Design review of an antibody Fv against a bacterial four helix bundle protein

The Fv covered a mostly helical face of a bacterial four helix bundle protein, where a hydrophobic patch lay beside several glutamates and a short loop. The heavy chain met the glutamates and the loop, and both chains shared the patch. None of these antibodies was made or assayed; their structures and binding outcomes were all computed.

Target sequence: MEKFNFEELKVYQKSLMLIDEVYKQTRHFPKEEIYGLTSQFRRAASSIALNISEGAGSTNPEFRRYLQIALNSVKECVVCVEIAKRQSFIKKDDYDKFRNNLAELSKMITSLMKYLNK

Starting Fv: VH: QVQLVQSGAEVKKPGASVKVSCKAFGYRASRLNIHWVRQAPGQGLEWVGWINMYFGYTNYAQKFQGRVTMTRDTSISTAYMELSRLRSDDTAVYYCARLNSRGLVFDIWGQGTMVTVSS VL: DIQMTQSPSSVSASVGDRVTIACRASESIFNYLNWYQQRPGKAPQLLIYAASTLQSGVPSRFSGSGSGTDFTLTINSLQPEDFATYYCQQLNIWSATFGGGTKLEIK

Predicted complex (target, then binder):
């Protein structure tokens, strides 16, 4: 129970850290992307934290449903990072950091969903 | 429906602290993000920070770092904002507001708490 | 930090008039722009979110438009209860920024 509550807080905090990095990096994206990739990436990243927060403290099935939405948003962020790399909007080091952070979030969310299934 | 009810008006001396409460009623009240916004007499709205009611995570405007502390008591669905080392320019109405995560808006506001800092 | 600039700071108008209030963001915020109405002595109330979507219960004489950096609140056929102060607001998951406000007064 206490370990579970710690894991909920940890995934929430990691999602907020990701959003911070997304805003930092997308500020340097070309201005023509303001309505395109920049907007999509920021929206998808924010959706992760919002859904974790909305589902936390609810019943196990309800929380799993919100976590699935958050996980889909993680996948959307991966697509945004791949596009940003192909367009040379971010450097390889920043791309690697994004991919590592998103992979960790995916694992944490998936692990939490499996725990709630019991 | 969610409703936010704040504590009553306060009169404080410079250098003191004030703690304003914001009690949430209604569905999912214990899971809200509660924002605090102040308004000095005759002035505009100024954002202070927020607290997540479930996690207790906080984020403060840079202007208030080191002077503001936001807490909550989940057993009574109440958020608190404490502002220390009060100055006369902290005289304001302090509002709490709910973040509606679906629309990223403050759709529910408390009635406001007047805090007066005077000698 | 994103700055929000409202104009005009005040406007005098008569019942029945059409009033337009402008809000400019220092950088693009797409459509993440909200409008609030504040009557004297009262808490702000949400009018419009996502730049153009009316909150439930808000009269259709209110409308919002714009995206990116330039946004407009329009009040068609002003009513006595519309004399108030109006605020635009940028809000993301981290923080909020309000415009300086536009006070709408009876001429």
């Amino acid at each position: 129970m206490e370990k579970f509550n710690f894991e909920e807080l940890k995934v929430y905090q990691k999602s907020l850290m990701l959003i911070d990095e997304v805003y930092k990096q997308t500020r340097h994206f070309p201005k023509e992307e303001i309505y395109g990739l920049t907007s999509q990436f920021r929206r998808a990243a924010s959706s992760i934290a919002l859904n974790i927060s909305e589902g936390a403290g609810s019943t196990n099935p309800e929380f799993r449903r919100y976590l699935q939405i958050a996980l889909n948003s993680v996948k959307e962020c991966v697509v945004c990072v791949e596009i940003a790399k192909r367009q040379s909007f971010i450097k390889k080091d920043d791309y690697d950091k994004f991919r590592n952070n998103l992979a960790e979030l995916s694992k944490m969310i998936t692990s939490l969903m499996k725990y709630l299934n019991k | 429906q969610v409703q936010l009810v704040q504590s009553g008006a306060e009169v404080k001396k410079p250098g003191a602290s004030v703690k304003v409460s914001c009690k949430a009623f209604g569905y999912r009240a214990s899971r809200l993000n509660i924002h605090w916004v102040r308004q000095a007499p005759g002035q505009g709205l100024e954002w202070v920070g927020w607290i997540n009611m479930y996690f207790g995570y906080t984020n403060y405007a840079q202007k208030f770092q080191g002077r503001v502390t936001m807490t909550r008591d989940t057993s009574i669905s109440t958020a608190y904002m404490e502002l220390s080392r009060l100055r006369s320019d902290d005289t304001a109405v302090y509002y709490c507001a709910r973040l509606n995560s679906r629309g990223l808006v403050f759709d529910i506001w408390g009635q406001g708490t007047m805090v007066t800092v005077s000698s | 930090d994103i700055q929000m600039t409202q104009s005009p700071s005040s406007v005098s108008a008569s019942v029945g008039d059409r009033v337009t209030i402008a809000c400019r963001a220092s950088e693009s915020i797409f459509n993440y722009l909200n409008w609030y109405q504040q009557r004297p002595g009262k808490a702000p109330q949400l009018l419009i979110y996502a730049a153009s979507t009316l909150q439930s219960g808000v009269p259709s004489r209110f409308s919002g438009s714009g995206s990116g950096t330039d946004f407009t609140l329009t009040i068609n056929s002003l009513q006595p209860e519309d004399f108030a102060t109006y605020y635009c607001q940028q809000l993301n998951i981290w923080s909020a920024t309000f415009g300086g406000g536009t006070k709408l007064e009876i001429k």

Residues were numbered sequentially along each chain, not by an antibody scheme. Each candidate was built from, and compared with, the best design so far, called the parent.

1. Heavy-chain N52→A + L104→I changed an asparagine hydrogen-bonded to target S53 and a leucine that grazed target L50. The candidate scored far below the parent and was dropped. No reliable binding pose emerged. Losing the hydrogen bond may have contributed, but the effects of the two changes could not be separated.

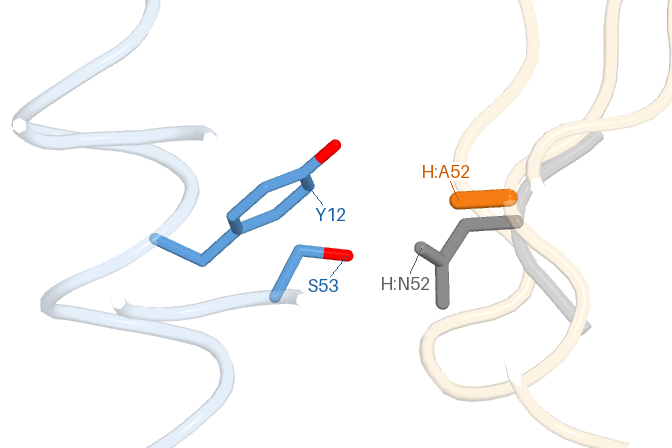
Heavy-chain N52→A is shown with the old side chain gray, the new one orange, and target Y12 and S53 blue. Dashes in these pictures mark polar contacts in a single prediction; a bond that most other predictions lack is treated as absent in the text.

2. Heavy-chain Y57→N + light-chain S28→I replaced a tyrosine lying against target Y12, Q13 and L16 and a serine touching target I34. Predicted affinity was essentially unchanged, and the parent stayed. The asparagine kept only Y12, while the isoleucine still met I34. Either the ring's extra contacts mattered little or the isoleucine made up for them.

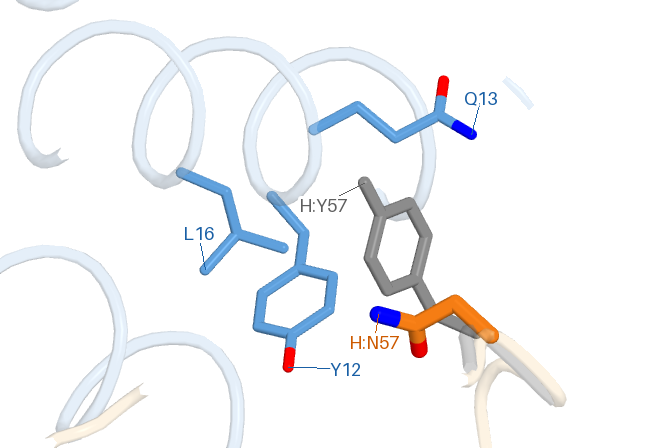
Heavy-chain Y57→N is shown beside target Y12, Q13 and L16.

3. Heavy-chain F55→D replaced a ring nestled among target E8, L9, Y12, I52 and A56. Predicted affinity decreased sharply, and the change was discarded. The Fv could not be placed with confidence. Aspartate probably left a largely nonpolar pocket unfilled while bringing a negative charge close to target E8.

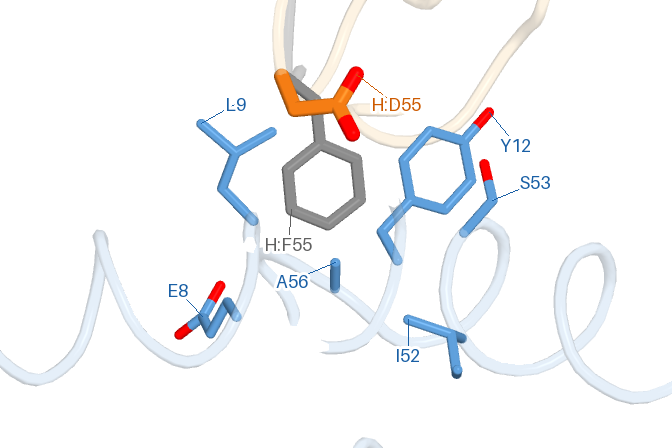
Heavy-chain F55→D is laid onto the parent's pose among target E8, L9, Y12, I52 and A56.

4. Light-chain F30→Y + N92→D altered a ring resting on target S39 and an amide just reaching target Y23. The candidate scored far below the parent and was set aside. Without a dependable pose, the cause stayed uncertain, though either the added hydroxyl or the new charge could have been costly to bury.

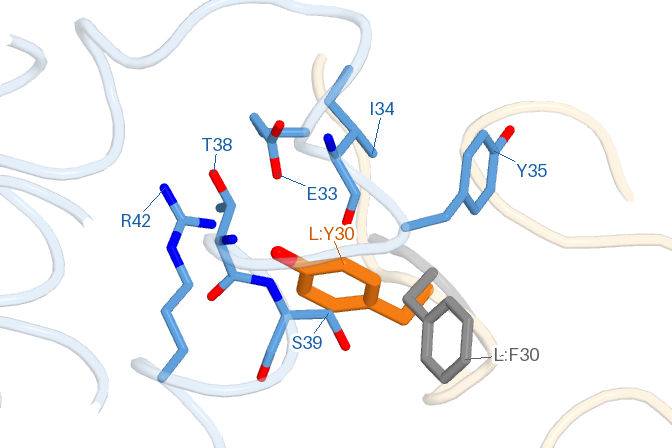
Light-chain F30→Y is laid onto the parent's pose near target I34, T38, S39 and R42.

5. Light-chain N92→M changed only the asparagine at the edge of target Y23. This was predicted to diminish binding greatly and was not kept. Again no pose was trustworthy. So light a contact did not explain the loss; the small polar side chain may have supported its loop's shape or occupied a space too tight for methionine.

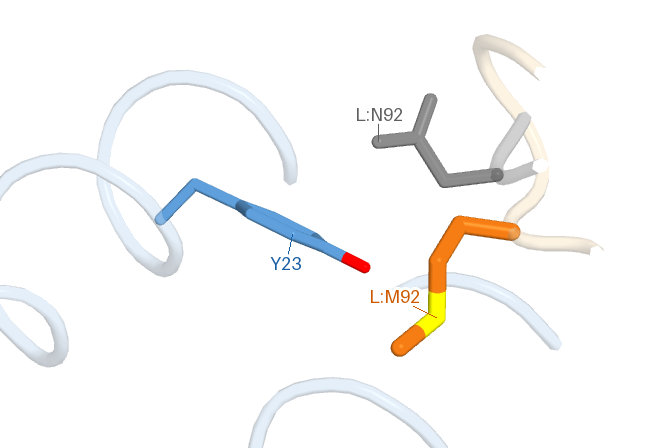
Light-chain N92→M is shown next to target Y23.

6. Heavy-chain S101→A + light-chain Y32→E replaced a serine that touched target L50 and hydrogen-bonded to E54, and a tyrosine that skimmed target S39 and R43. The modelled interface improved, making this the parent. The alanine only brushed L50 and E54, but the glutamate hydrogen-bonded to target Y23. New hydrogen bonds also joined the heavy-chain R31 backbone to target S53 and heavy-chain N52 to target Y12. An acid may have suited the surroundings of target R43, although neither change was tested alone.

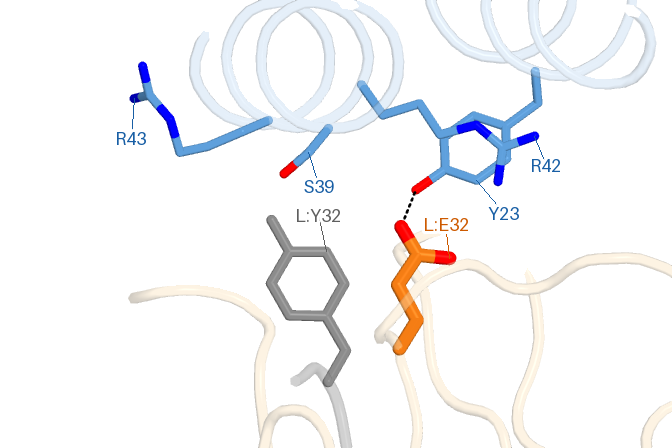
Light-chain Y32→E is shown with target Y23, S39, R42 and R43.

7. Heavy-chain Y54→H + light-chain N92→W changed a tyrosine that hydrogen-bonded to target E8 and covered A56 and G57, along with the asparagine now resting against target Y23. Predicted affinity decreased steeply, so the parent stood. No convincing pose was found. Crowding by tryptophan would fit candidate 5, but histidine could also have lost the tyrosine's contacts.

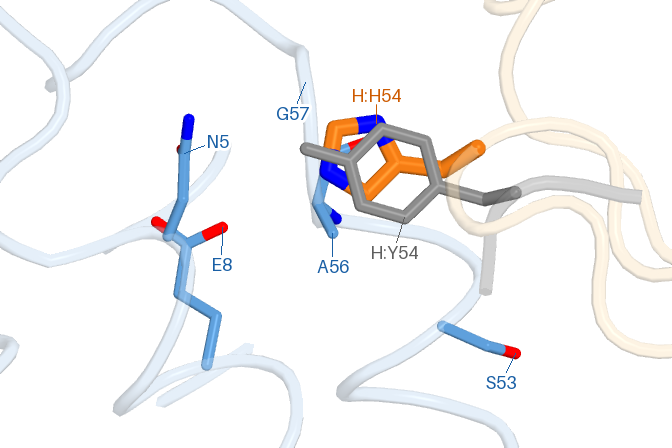
Heavy-chain Y54→H is shown near target E8, A56 and G57.

8. Heavy-chain G103→S + light-chain Q55→E + light-chain I93→F involved a glycine glancing off target L50, a glutamine without lasting target contact, and an isoleucine against target I19 and L50. The candidate scored above the parent, and all three changes were carried forward. Neither the serine nor the glutamate held a contact. The phenylalanine spanned target L16, I19, S46, A49 and L50, and its backbone hydrogen-bonded to Y23. Fuller coverage of the hydrophobic patch was a plausible reason, though not isolated here. The two heavy-chain hydrogen bonds gained in candidate 6 disappeared.

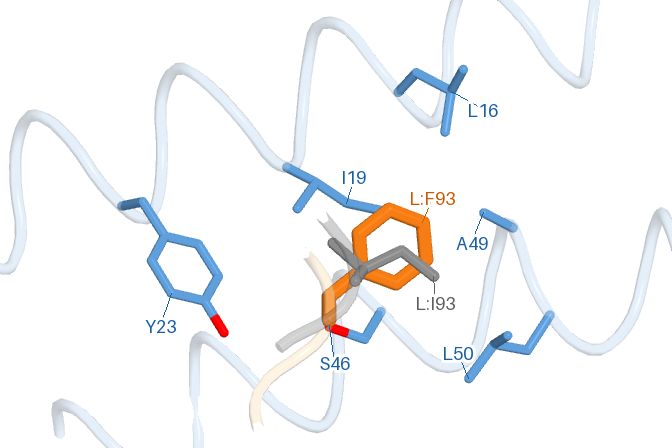
Light-chain I93→F is shown among target L16, I19, Y23, S46, A49 and L50.

9. Heavy-chain S30→Y + light-chain N92→W enlarged a serine with no stable target contact and the asparagine against target Y23. The pair was predicted to diminish binding severely and was dropped. The pose was unresolved. Suspicion fell on the tryptophan, shared with candidate 7, without clearing the tyrosine.

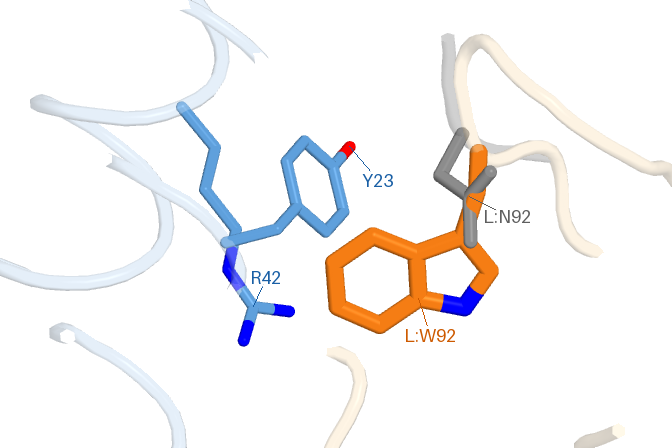
Light-chain N92→W is laid onto the parent's pose beside target Y23 and R42.

10. Heavy-chain N52→V + Y54→F + L104→I changed the hydrogen-bond partners of target S53 and E8, and a leucine faintly touching target R43 and L50. The modelled interface deteriorated greatly, and the parent remained. Valine only grazed target Y12 and S53, phenylalanine kept A56 and G57 without bonding to E8, and isoleucine brushed L50. Heavy-chain R28 also lost its hydrogen bond to target Y66. These polar losses may have added up.

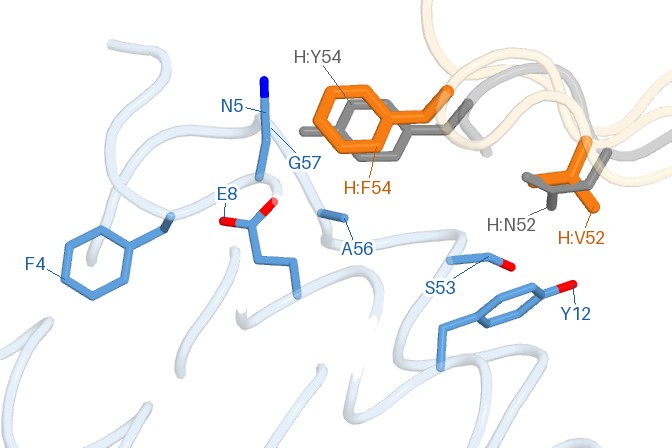
Heavy-chain N52→V + Y54→F is shown with target E8, Y12, S53, A56 and G57.

11. Heavy-chain N52→V + light-chain F30→Y + light-chain N31→R replaced the partner of target S53, a ring on target G36 and S39, and an amide skimming target S39 and R43. The candidate scored about level with the parent and was not adopted. Valine lost the S53 bond, tyrosine kept S39, and arginine found no steady partner. The bond from heavy-chain R28 to target Y66 vanished again. Unless something compensated, neither bond was essential, which pointed to the other changes in candidate 10.

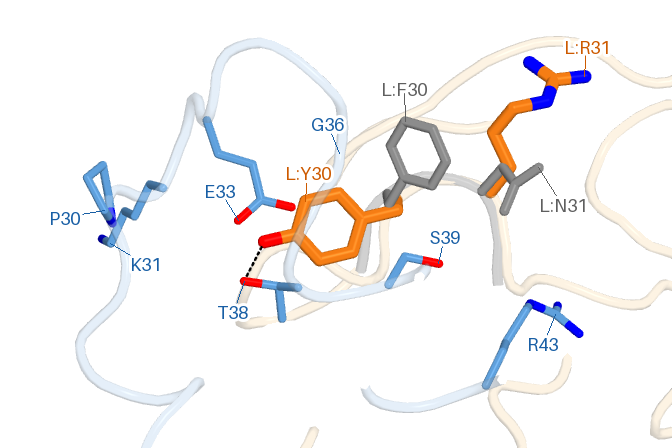
Light-chain F30→Y + N31→R is shown near target E33, G36, S39 and R43.

12. Heavy-chain S103→R + light-chain E32→L exchanged a serine without steady target contact and a glutamate that by now only grazed target S39 and R43. Predicted affinity decreased, and neither change was kept. Neither new side chain engaged the target, and heavy-chain R31 lost packing against target E54 and A56. Removing an acid and adding a base may have been unfavorable near target R43.

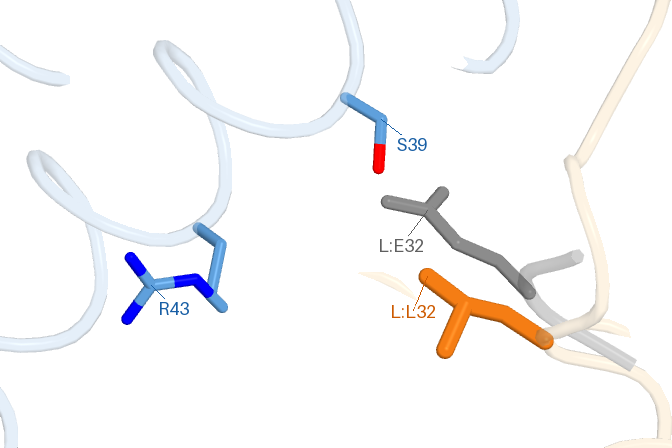
Light-chain E32→L is shown beside target S39 and R43.

13. Heavy-chain Y54→F + heavy-chain L104→I + light-chain N31→V altered the tyrosine bonded to target E8, the leucine near target R43 and L50, and the asparagine near target S39 and R43. The candidate scored below the parent and was discarded. Phenylalanine retained target A56 and G57 but not the E8 bond, isoleucine barely reached L50, and valine held no contact. The missing hydroxyl was a likely cause, although the isoleucine also appeared in candidates 1 and 10 and could have shared the blame.

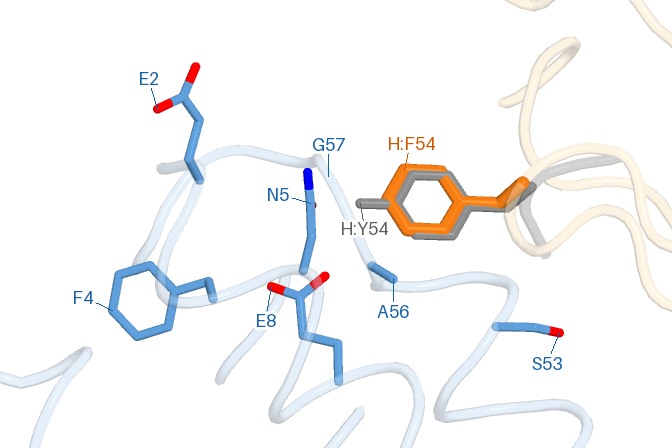
Heavy-chain Y54→F is shown with target F4, E8, A56 and G57.

14. Heavy-chain Y27→F + R31→S + N52→Y changed three hydrogen-bonding residues: the tyrosine reached target E62, the arginine the backbone of target E54 and A56, and the asparagine target S53. The modelled interface deteriorated sharply, leaving the parent in place. Phenylalanine merely touched E62, serine kept only the A56 bond, and the new tyrosine lay against target Y12 and bonded to the S53 backbone. Heavy-chain F55 lost contact with target I52 and S53, suggesting that crowding by the new tyrosine compounded the polar losses.

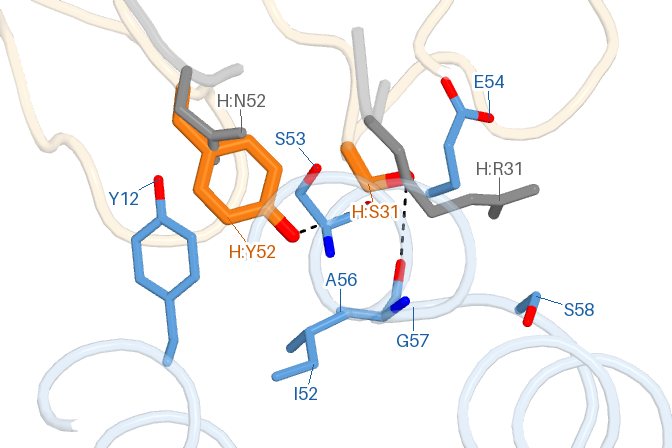
Heavy-chain R31→S + N52→Y is shown among target Y12, S53, E54, A56 and S58.

15. Heavy-chain A101→N replaced an alanine resting on target L50. The change was predicted to boost binding and was carried forward. Asparagine kept that packing and hydrogen-bonded to both the L50 backbone and target E54. Heavy-chain L32 also settled against E54. The amide probably helped by reaching polar partners that a methyl group could not satisfy.

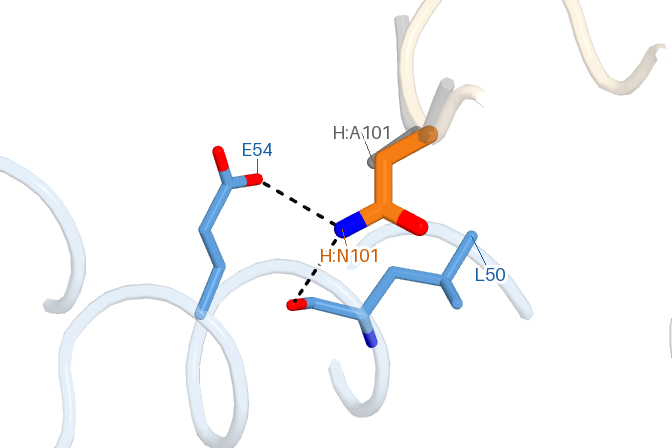
Heavy-chain A101→N is shown beside target L50 and E54.

16. Light-chain F93→I restored the starting residue where the ring contacted target L16, I19, Y23, S46, A49 and L50. Predicted affinity decreased greatly, so phenylalanine stayed. Isoleucine lost S46 and Y23, including the backbone hydrogen bond, and heavy-chain Y27 and R28 lost their hydrogen bonds to target E62 and Y66, respectively. This single change isolated the ring's value, which probably lay in both filling the patch and steadying the whole Fv.

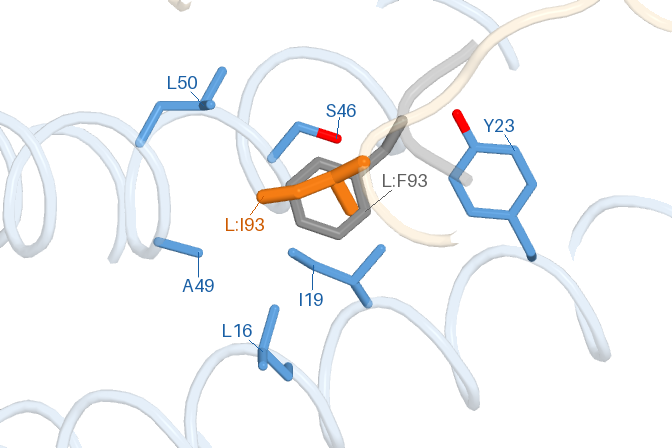
Light-chain F93→I is shown among target L16, I19, Y23, S46, A49 and L50.

17. Heavy-chain Y57→W + light-chain N31→H + light-chain W94→V replaced a tyrosine on target Y12 and L16, an asparagine grazing target S39 and R43, and a tryptophan across target L16, I19, D20 and Y23. The candidate scored far below the parent and was dropped. The pose shifted: the new tryptophan added target Q13, histidine had no steady contact, and valine kept only I19. Losing the broad light-chain ring was the likeliest cause, though it was not tested separately.

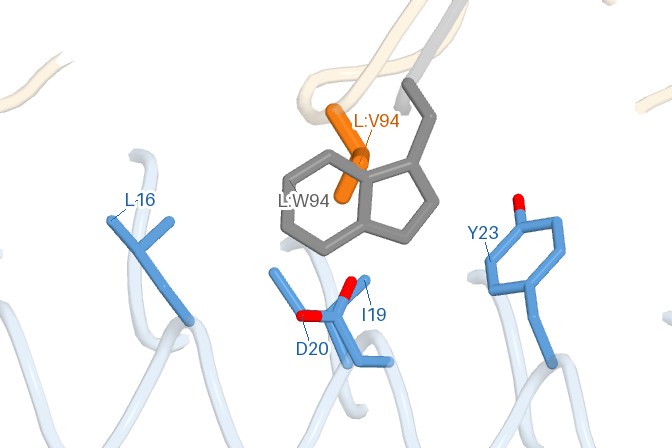
Light-chain W94→V is shown with target L16, I19, D20 and Y23.

The best design was candidate 15, which scored far above the starting Fv and had a confidently modelled interface. It carried heavy-chain S101→N + G103→S and light-chain Y32→E + Q55→E + I93→F.

Final Fv: VH: QVQLVQSGAEVKKPGASVKVSCKAFGYRASRLNIHWVRQAPGQGLEWVGWINMYFGYTNYAQKFQGRVTMTRDTSISTAYMELSRLRSDDTAVYYCARLNNRSLVFDIWGQGTMVTVSS VL: DIQMTQSPSSVSASVGDRVTIACRASESIFNELNWYQQRPGKAPQLLIYAASTLESGVPSRFSGSGSGTDFTLTINSLQPEDFATYYCQQLNFWSATFGGGTKLEIK

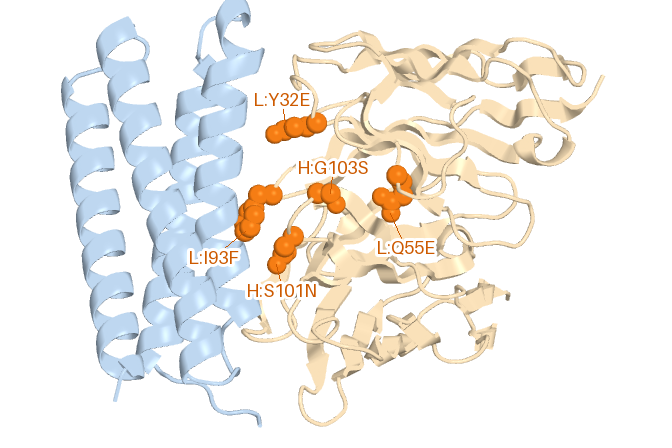
The final complex is shown with the target pale blue, the binder pale orange, and side chains that differ from the start as orange spheres.

The predictions favored aromatic side chains over the target's hydrophobic surface. Single changes supported phenylalanine at light-chain 93, between target I19, Y23 and L50, and at heavy-chain 55, against target L9, Y12 and I52. Light-chain W94 appeared to extend that cover, on less direct evidence.

Around these rings, the predictions favored hydrogen-bonding side chains facing the target's glutamates. The clearest was heavy-chain N101 at target E54. Heavy-chain Y54 at target E8, and heavy-chain Y27 and R31 at target E62 and the E54 backbone, had support only from combined changes. Heavy-chain R28 formed a salt bridge with target E62 but was never varied. An acid at light-chain 32 seemed useful, and light-chain 92 was best left as asparagine, since every candidate that altered it scored far below its parent.

Heavy-chain 57 and light-chain 28, 30 and 31 showed some latitude, and heavy-chain 52 accepted valine in one combination. The predictions weighed against shrinking the central rings, putting an acid at heavy-chain 55, adding bulk at light-chain 92 or possibly heavy-chain 52, and stripping the hydrogen bonds to the target's glutamates.